# Fitting a nanobody to a VapC45 PIN-like domain

A leucine at the end of a helix is the landmark of this site on the VapC45 PIN-like domain-containing protein from Pseudomonadota. In the starting model, a nanobody gathered both loop and framework residues around it, and a series of mutants was ranked from there. All the structures and binding outcomes described here were computed, and none was measured.

Target sequence: MKFFFDNNLSKHLAHGNGELSTITPGVEQVIHLTDRFARDAPDLTWIGELAEDGPWYIISIDRFKKQHGAEREAIRRAGHTVFILDAQWSKHEFWLQGARLVRWWPQIVAYSALVSGGAYRVPWQHSPTAKLQAIGF

Starting nanobody: EVQLVESGGGLVQPGGSLTLSCAASGFTIINSIMAWYRQAPGKKRELVAYILDDGETKYMKSVKGRFTISRDNAKNSVYLQMNSLRAEDTAVYYCAAASVYTAFTYWGQGTLVTVSS

In silico complex, binder last:
Amino acid sequence: MKFFFDNNLSKHLAHGNGELSTITPGVEQVIHLTDRFARDAPDLTWIGELAEDGPWYIISIDRFKKQHGAEREAIRRAGHTVFILDAQWSKHEFWLQGARLVRWWPQIVAYSALVSGGAYRVPWQHSPTAKLQAIGF
Amino acid sequence: EVQLVESGGGLVQPGGSLTLSCAASGFTIINSIMAWYRQAPGKKRELVAYILDDGETKYMKSVKGRFTISRDNAKNSVYLQMNSLRAEDTAVYYCAAASVYTAFTYWGQGTLVTVSS
Repeated sequence: MKFFFDNNLSKHLAHGNGELSTITPGVEQVIHLTDRFARDAPDLTWIGELAEDGPWYIISIDRFKKQHGAEREAIRRAGHTVFILDAQWSKHEFWLQGARLVRWWPQIVAYSALVSGGAYRVPWQHSPTAKLQAIGF
Repeated sequence: EVQLVESGGGLVQPGGSLTLSCAASGFTIINSIMAWYRQAPGKKRELVAYILDDGETKYMKSVKGRFTISRDNAKNSVYLQMNSLRAEDTAVYYCAAASVYTAFTYWGQGTLVTVSS
């Protein structure tokens, strides 16, 4: 599985979870947008270019509602899966985001290992038994 | 040691029914996503159905309405009820699990289903 962190998340969250994921055989890559694209790359550009070596599992706070759904359509066409961190995540500082993401990460990876395509909401409040909510893309 | 053991495969006529079972040992399935995959000769392995740790299910389009995935946490087992079987359902069926705690994924050895006249 290949994971991609959008620019609305710290590259340190991506790289930290990448290192922690080395104990998980199914996780091939964890990268940040700035590892492969310019910081200001348009969403349609990197979504489309990721399709060339996809599918990818995208981690983002962005719901991809802009462009009248063109970004969501590009995600569907590419076969990408999206985990959308809900709006509460942006209200918390880096270290709280990091701690909470590490708690969610095994569940995100488990879903990614068996499920492909679609979008899932990741609530700020963590529960080991809470399912990720599928959302319409 | 973790194991997933599929059973219940066999030869069945078109329009017939078959129930596949997957028994887990070495871990409890209560906190796992469980799935059935299949692989027809010369084709890639494809997802058939999954059932989440909370019981939510999803099916591939070609089997929706004909197949039912279920779990029995007390027996540590997952089932695939296959109805209205077609020749294109012929494949080796694999049980898979992914732990929501460890993110580890486990696969069974597979059971052969043949749908033929």

Residues are numbered sequentially along each chain, without an antibody numbering scheme. The target's leucine, L114, belonged to a helical stretch that also presented P106, Q107, V109, A110, Y111 and A113. Nearby loops supplied T24, P25, V115, P128, T129 and K131.

The binder met L114 with I33 and A35 in CDR1 and A98 in CDR3, while its framework residue Y37 hydrogen-bonded to the leucine's backbone. In CDR2, Y50, L52 and D54 lay against the target's V115, Y111 and K131, respectively. In CDR3, V100 rested on Q107 and F104 on P25.

Each mutant was built on the incumbent, the best design up to that point, and compared with it. Every change was in the binder.

## 1. A103G

A103G was predicted to strengthen binding, and this mutant became the incumbent. The CDR3 alanine had pressed against the target's P106 and V109, whereas glycine only brushed those residues, T24 and A110. Next door, the binder's F104 gained a contact with T24. Losing the methyl group may have given the loop the room or flexibility to seat that ring better.

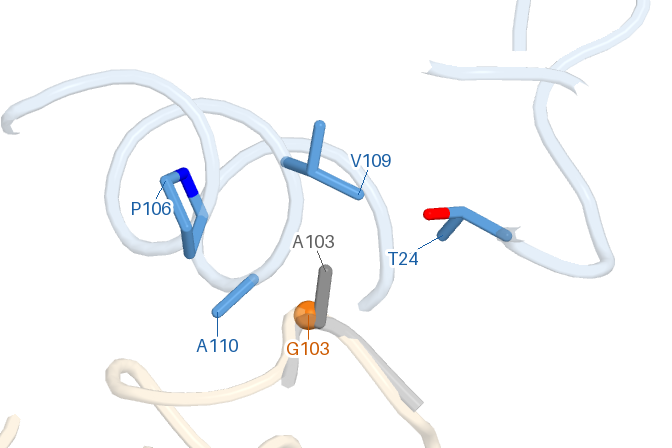
A103G beside T24, P106, V109 and A110, with the old side chain in gray, the new one in orange and target residues in blue. These views use one predicted model apiece and draw its polar contacts as dashes; the description keeps to bonds found in a majority of the models.

## 2. D53V+V100T

The predicted effect of D53V+V100T was positive, so both changes were carried forward. In the incumbent, D53 of CDR2 had formed a hydrogen bond to the target's Y111 and a salt bridge to K131. Valine made no consistent contact, but the binder's E56 picked up a salt bridge to K131, which may have offset the loss.

In CDR3, T100 stayed against Q107 without the backbone hydrogen bond that V100 had made. These contacts do not readily explain the gain, and neither change can be credited alone.

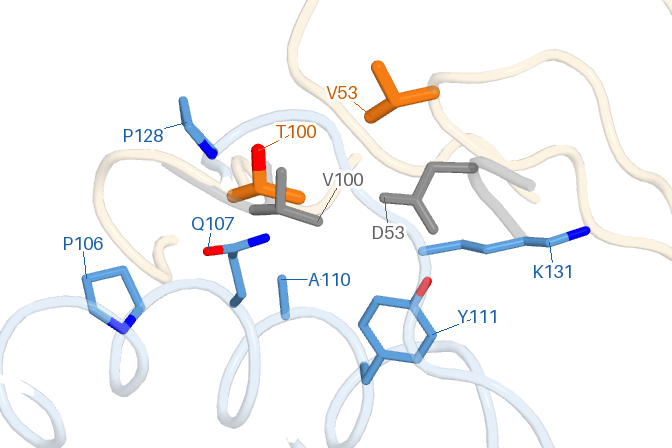
D53V+V100T with target residues including Q107, Y111 and K131.

## 3. T100W+F104V

T100W+F104V was predicted to weaken binding sharply, and the incumbent stayed. T100 had rested on the target's Q107, and F104 on T24 and P25. The mutant could not be placed reliably, leaving no new contacts to interpret. A bulky tryptophan might have crowded the helix, a short valine might have fallen short of the T24 loop, or both.

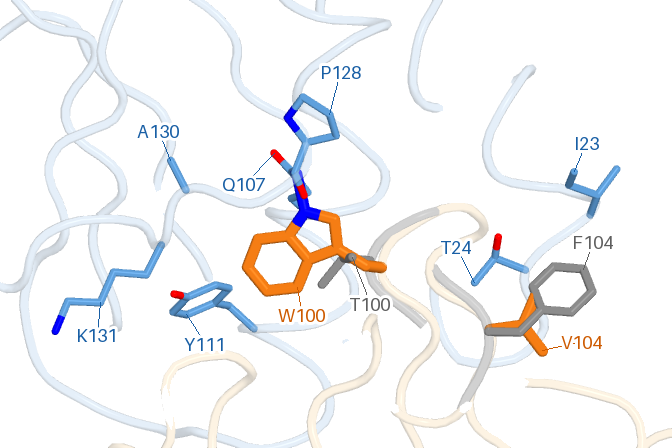
T100W+F104V with target residues including I23, T24, Q107 and Y111.

## 4. A96L

For A96L, the predicted effect was negative, and the change was dropped. At the base of CDR3, alanine had only grazed the target's L114, while leucine packed against it. Joining two leucines looks attractive, but nonpolar contact helps only if the side chains fit comfortably. The larger residue may have strained an already occupied space.

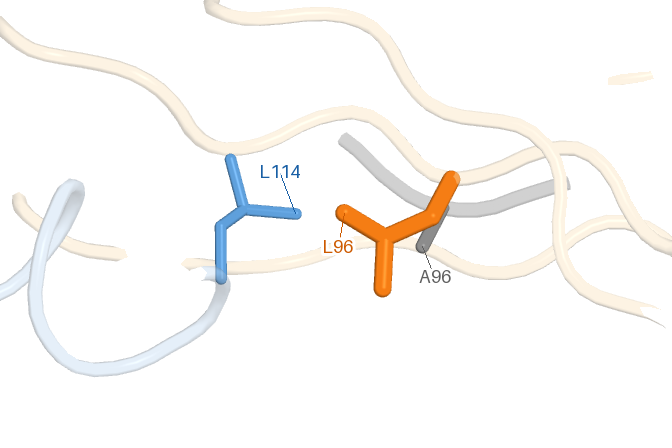
A96L next to the target's L114.

## 5. I33H+V53Q+T100V

Together, I33H+V53Q+T100V were predicted to strengthen binding, giving a new incumbent that also retained G103. In CDR1, H33 kept isoleucine's contacts with the target's A110, Y111 and L114 but let go of V115. Histidine offers a flat, partly polar ring, which may suit this helix surface.

Q53 made glancing contact with P128 and T129, where valine had found no steady partner. The restored V100 skimmed P106, Q107, A110 and P128 in place of threonine's firmer contact with Q107. Elsewhere, the binder's Y50 gained packing against L114 while A98 lost it. The benefit cannot be assigned to any one change.

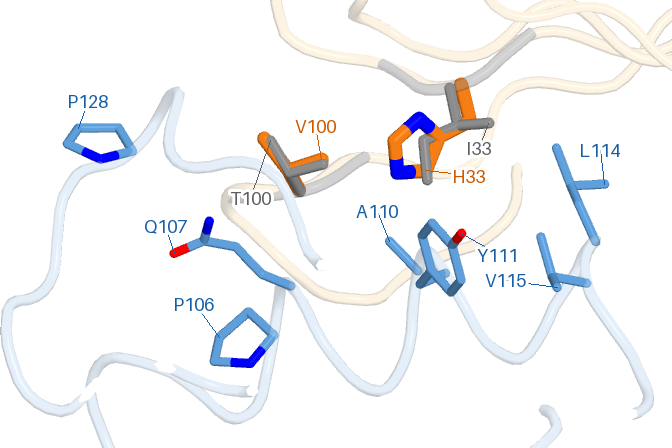
I33H+T100V with target residues including Q107, A110, Y111 and L114.

## 6. L52T+F104T

L52T+F104T had a strongly negative predicted effect and was set aside. In the incumbent, L52 covered the target's Y111 and V115, and F104 spanned I23, T24 and P25. No trustworthy model of the mutant complex emerged. Threonine is smaller and more polar than either residue, so it plausibly gave up nonpolar packing at both patches.

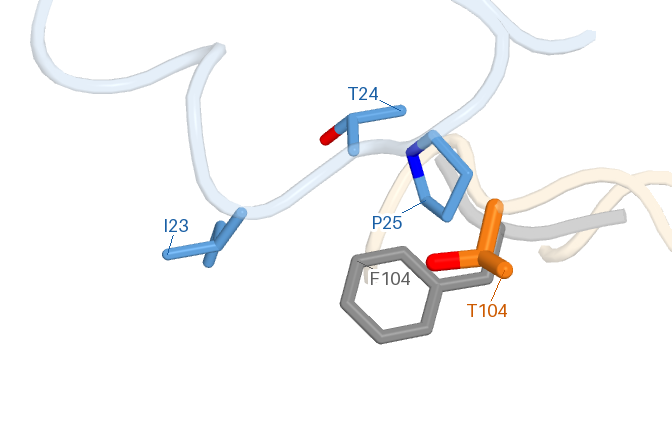
F104T beside the target's I23, T24 and P25.

## 7. S99R

S99R was predicted to weaken binding greatly, so serine remained. At this CDR3 position, both side chains made only faint contact with the target's P106 and A110. The mutant even regained packing between the binder's A98 and L114, along with a backbone hydrogen bond between V100 and Q107. The contacts do not explain the result, though a long, charged side chain might be awkward for the loop itself.

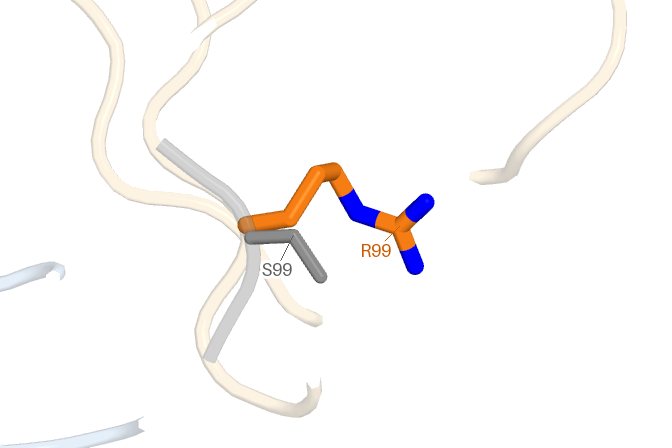
S99R, with no target residue near enough to be drawn.

## 8. L52M

With L52M, the predicted effect was strongly negative, and the incumbent held. Methionine kept this CDR2 position against the target's Y111 but traded V115 for L114. Meanwhile, the binder's A35 and Y37 lost their packing on L114, and Y50 lost V115.

Leucine to methionine usually counts as conservative. Here, the longer, unbranched chain seems to have reached toward L114 at the expense of its neighbors' fit.

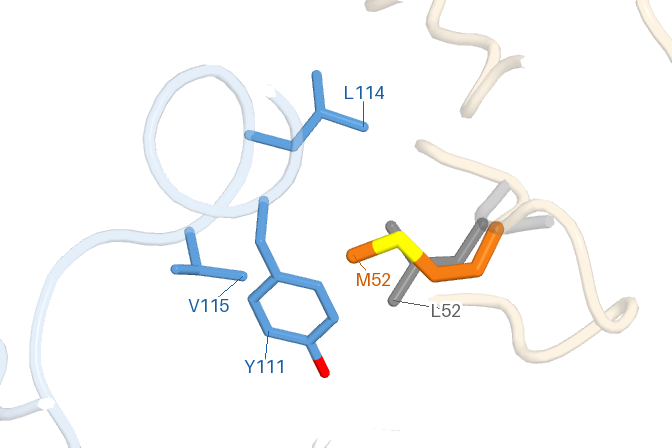
L52M among the target's Y111, L114 and V115.

## 9. Y101L+F104R

Y101L+F104R was predicted to weaken binding substantially, and neither change was kept. Y101 in CDR3 had leaned on the target's P128, whereas leucine merely brushed P106. R104 formed a hydrogen bond to the backbone of I23 in place of phenylalanine's packing across I23, T24 and P25. The salt bridge from the binder's D54 to K131 also disappeared.

Aromatic rings often sit well against proline, and this mutant gave up that pairing at both positions. The new hydrogen bond was apparently poor compensation.

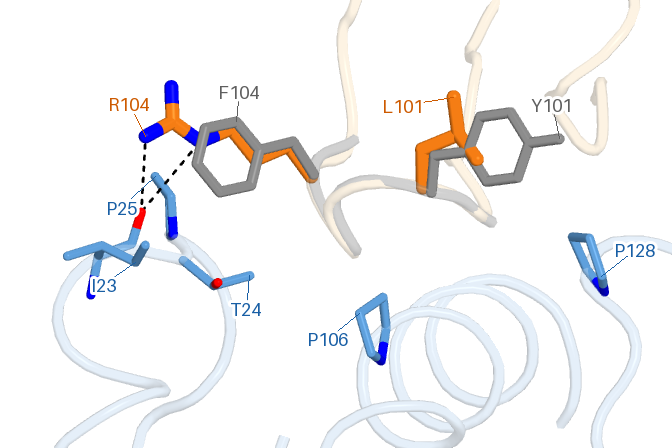
Y101L+F104R with the target's I23, T24, P25, P106 and P128.

## 10. Y50H+F104N

A large negative effect was predicted for Y50H+F104N, leaving the incumbent in place. Y50 of CDR2 had lain over the target's L114 and V115, and F104 over I23, T24 and P25. The mutant's position on the target was too uncertain to read. Both changes offered smaller, more polar groups to largely nonpolar surfaces, so either could have contributed.

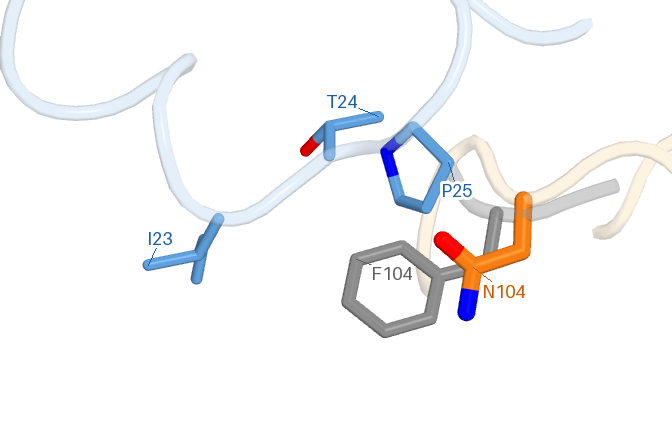
F104N near the target's I23, T24 and P25.

## 11. H33W+F104L

H33W+F104L was predicted to weaken binding severely and was discarded. H33 had fitted against the target's A110, Y111 and L114, with F104 on the patch around T24, but the mutant yielded no dependable binding arrangement. Tryptophan may have been too large for the helix surface, and leucine, though nonpolar, lacks phenylalanine's flat face. The two explanations could not be separated.

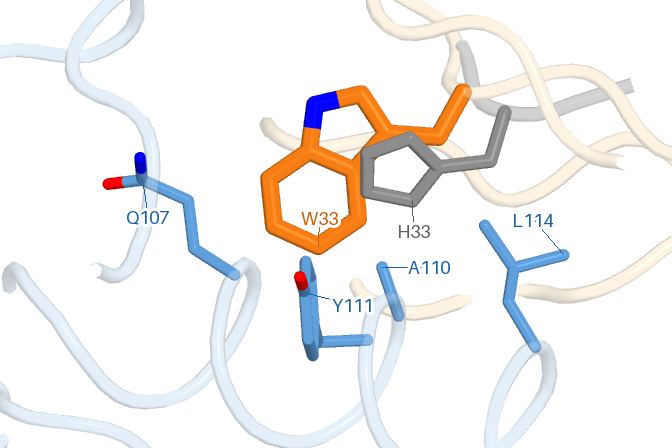
H33W with the target's Q107, A110, Y111 and L114.

## 12. M34A+F104V

The predicted effect of M34A+F104V was strongly negative, and the incumbent was retained. Position 34 in CDR1 only grazed the target's L114, before and after. V104 had no lasting contact where phenylalanine had covered I23, T24 and P25, although the binder's Y37 gained a hydrogen bond to the backbone of A113.

The vacated patch is a likely cause. However, residue 34 typically points into a nanobody's core, so shortening it could also have unsettled the fold.

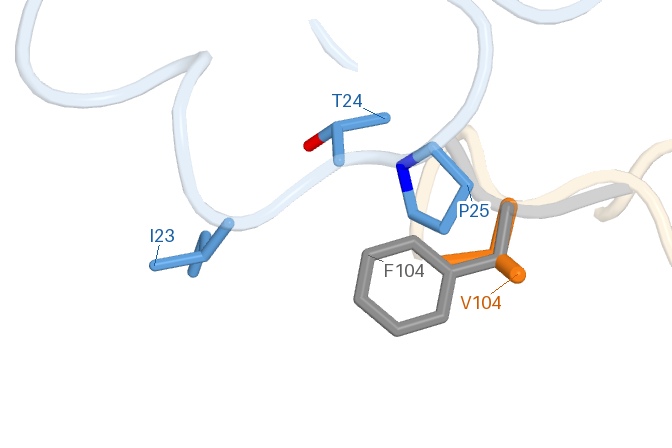
F104V alongside the target's I23, T24 and P25.

## 13. F104R

On its own, F104R was predicted to weaken binding greatly, and phenylalanine stayed. Arginine kept contact with the target's P25 but lost I23 and T24. A hydrogen bond from the binder's Y37 to the A113 backbone appeared again without rescuing the design.

This mutant isolated position 104, showing that a change there was enough for a large predicted loss. A flexible, charged chain probably cannot cover the patch as a rigid, nonpolar ring does.

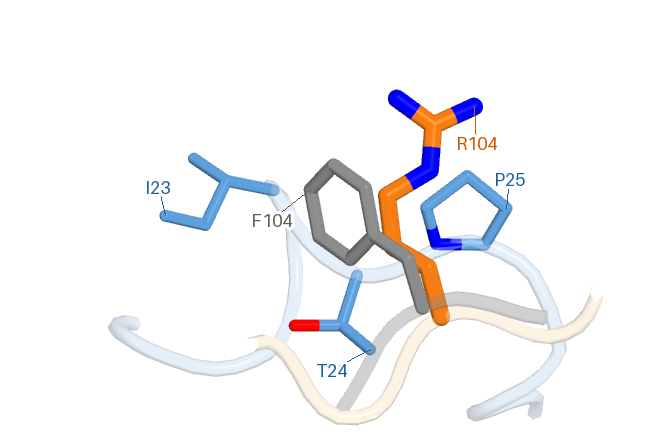
F104R with the target's I23, T24 and P25.

## 14. Q53D+Y101I

Q53D+Y101I had a negative predicted effect and was not carried forward. Q53 had lightly touched the target's P128 and T129. Aspartate, despite its earlier bonds to Y111 and K131, found no stable partner in this background. I101 gave up tyrosine's packing on P128 for a faint contact with P106, while the binder's Y37 gained the hydrogen bond to A113's backbone. Losing the ring against proline may have mattered, but that change was not tested alone.

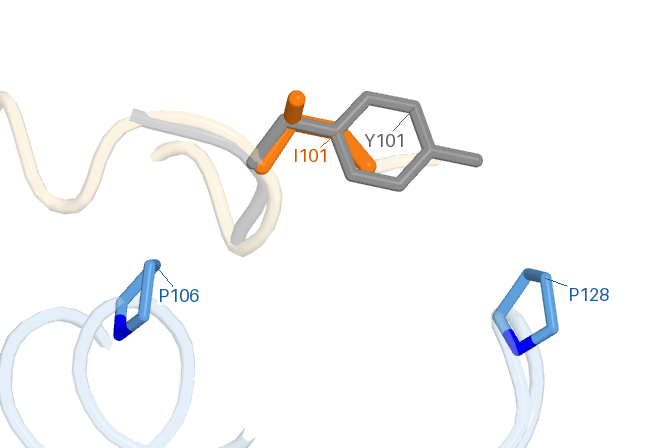
Y101I with the target's P106 and P128.

## 15. A98L

A98L was predicted to weaken binding by a wide margin, so alanine was kept. This CDR3 residue had sat against the target's A110, and leucine extended the contact to A113 and L114. In exchange, the binder's H33 lost Y111, and A35 and Y37 lost L114. The larger side chain probably acted as a wedge, gaining contact for itself while lifting its neighbors off the helix.

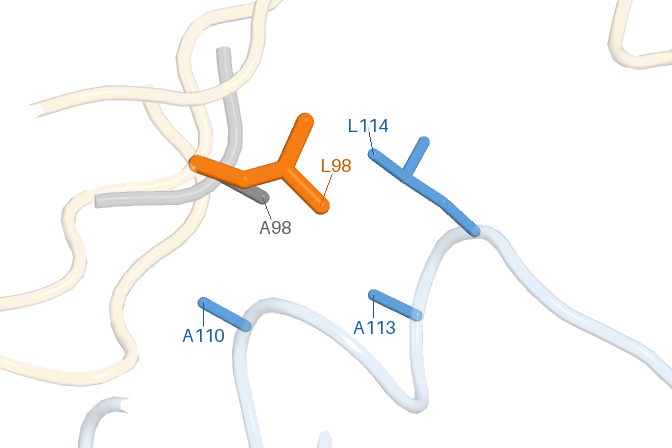
A98L beside the target's A110, A113 and L114.

## 16. T102I

For T102I, the predicted effect was strongly negative, and the incumbent stood. This CDR3 threonine had made only slight contact with the target's P106, yet the isoleucine mutant could not be positioned with confidence. So small a contact does not account for the loss. Threonine's hydroxyl may have supported the loop's shape or favored exposure to water.

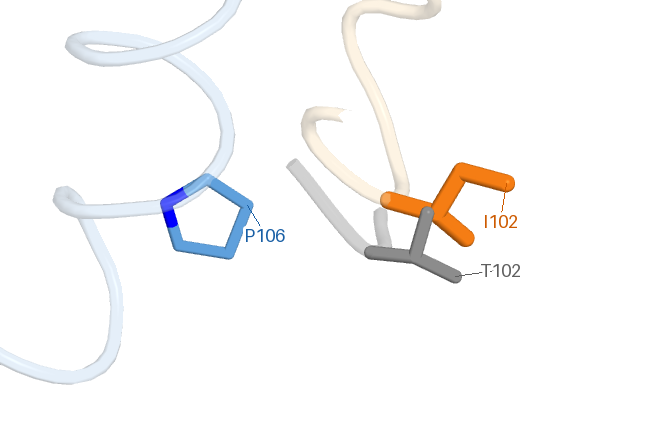
T102I near the target's P106.

## The best design

The best design overall was mutant 5, which differed from the start by I33H+D53Q+A103G. Its predicted effect relative to the start was strongly positive, and its interface was modelled with moderate confidence.

Final nanobody: EVQLVESGGGLVQPGGSLTLSCAASGFTIINSHMAWYRQAPGKKRELVAYILQDGETKYMKSVKGRFTISRDNAKNSVYLQMNSLRAEDTAVYYCAAASVYTGFTYWGQGTLVTVSS

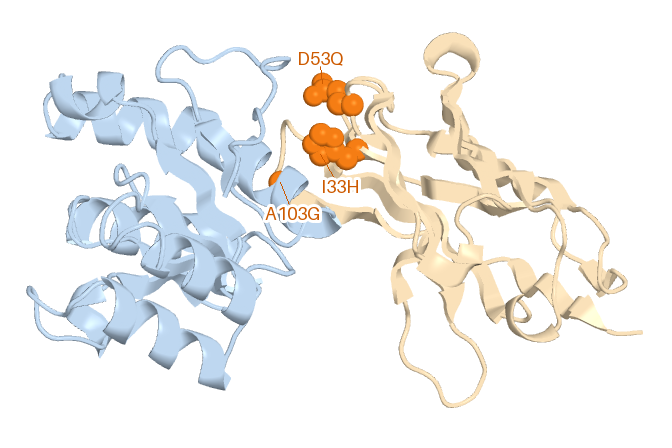
The whole final complex, with the target in pale blue, the binder in pale orange and side chains that differ from the start as orange spheres.

## What this target wants from a binder

The predictions favored a close fit around the target's A110, Y111, L114 and V115. The binder supplied it with a medium-sized H33, small alanines at 35 and 98, aromatic Y37 and Y50, and a branched, nonpolar L52.

Beyond that center, they favored phenylalanine at binder position 104 against the target's I23, T24 and P25, with glycine beside it at 103. Every mutant lacking F104 fared far worse, although only arginine was tested alone. The best design also set Y101's ring against P128 and D54's negative charge against K131, contacts whose separate value was not established.

The predictions argued against extra bulk at binder positions 96 and 98, methionine at 52, and arginine at 104. They also disfavored replacing the small, polar S99 with arginine or T102 with isoleucine, even though both positions hardly met the target. Near L114 especially, they favored side chains that left room for their neighbors to stay in contact.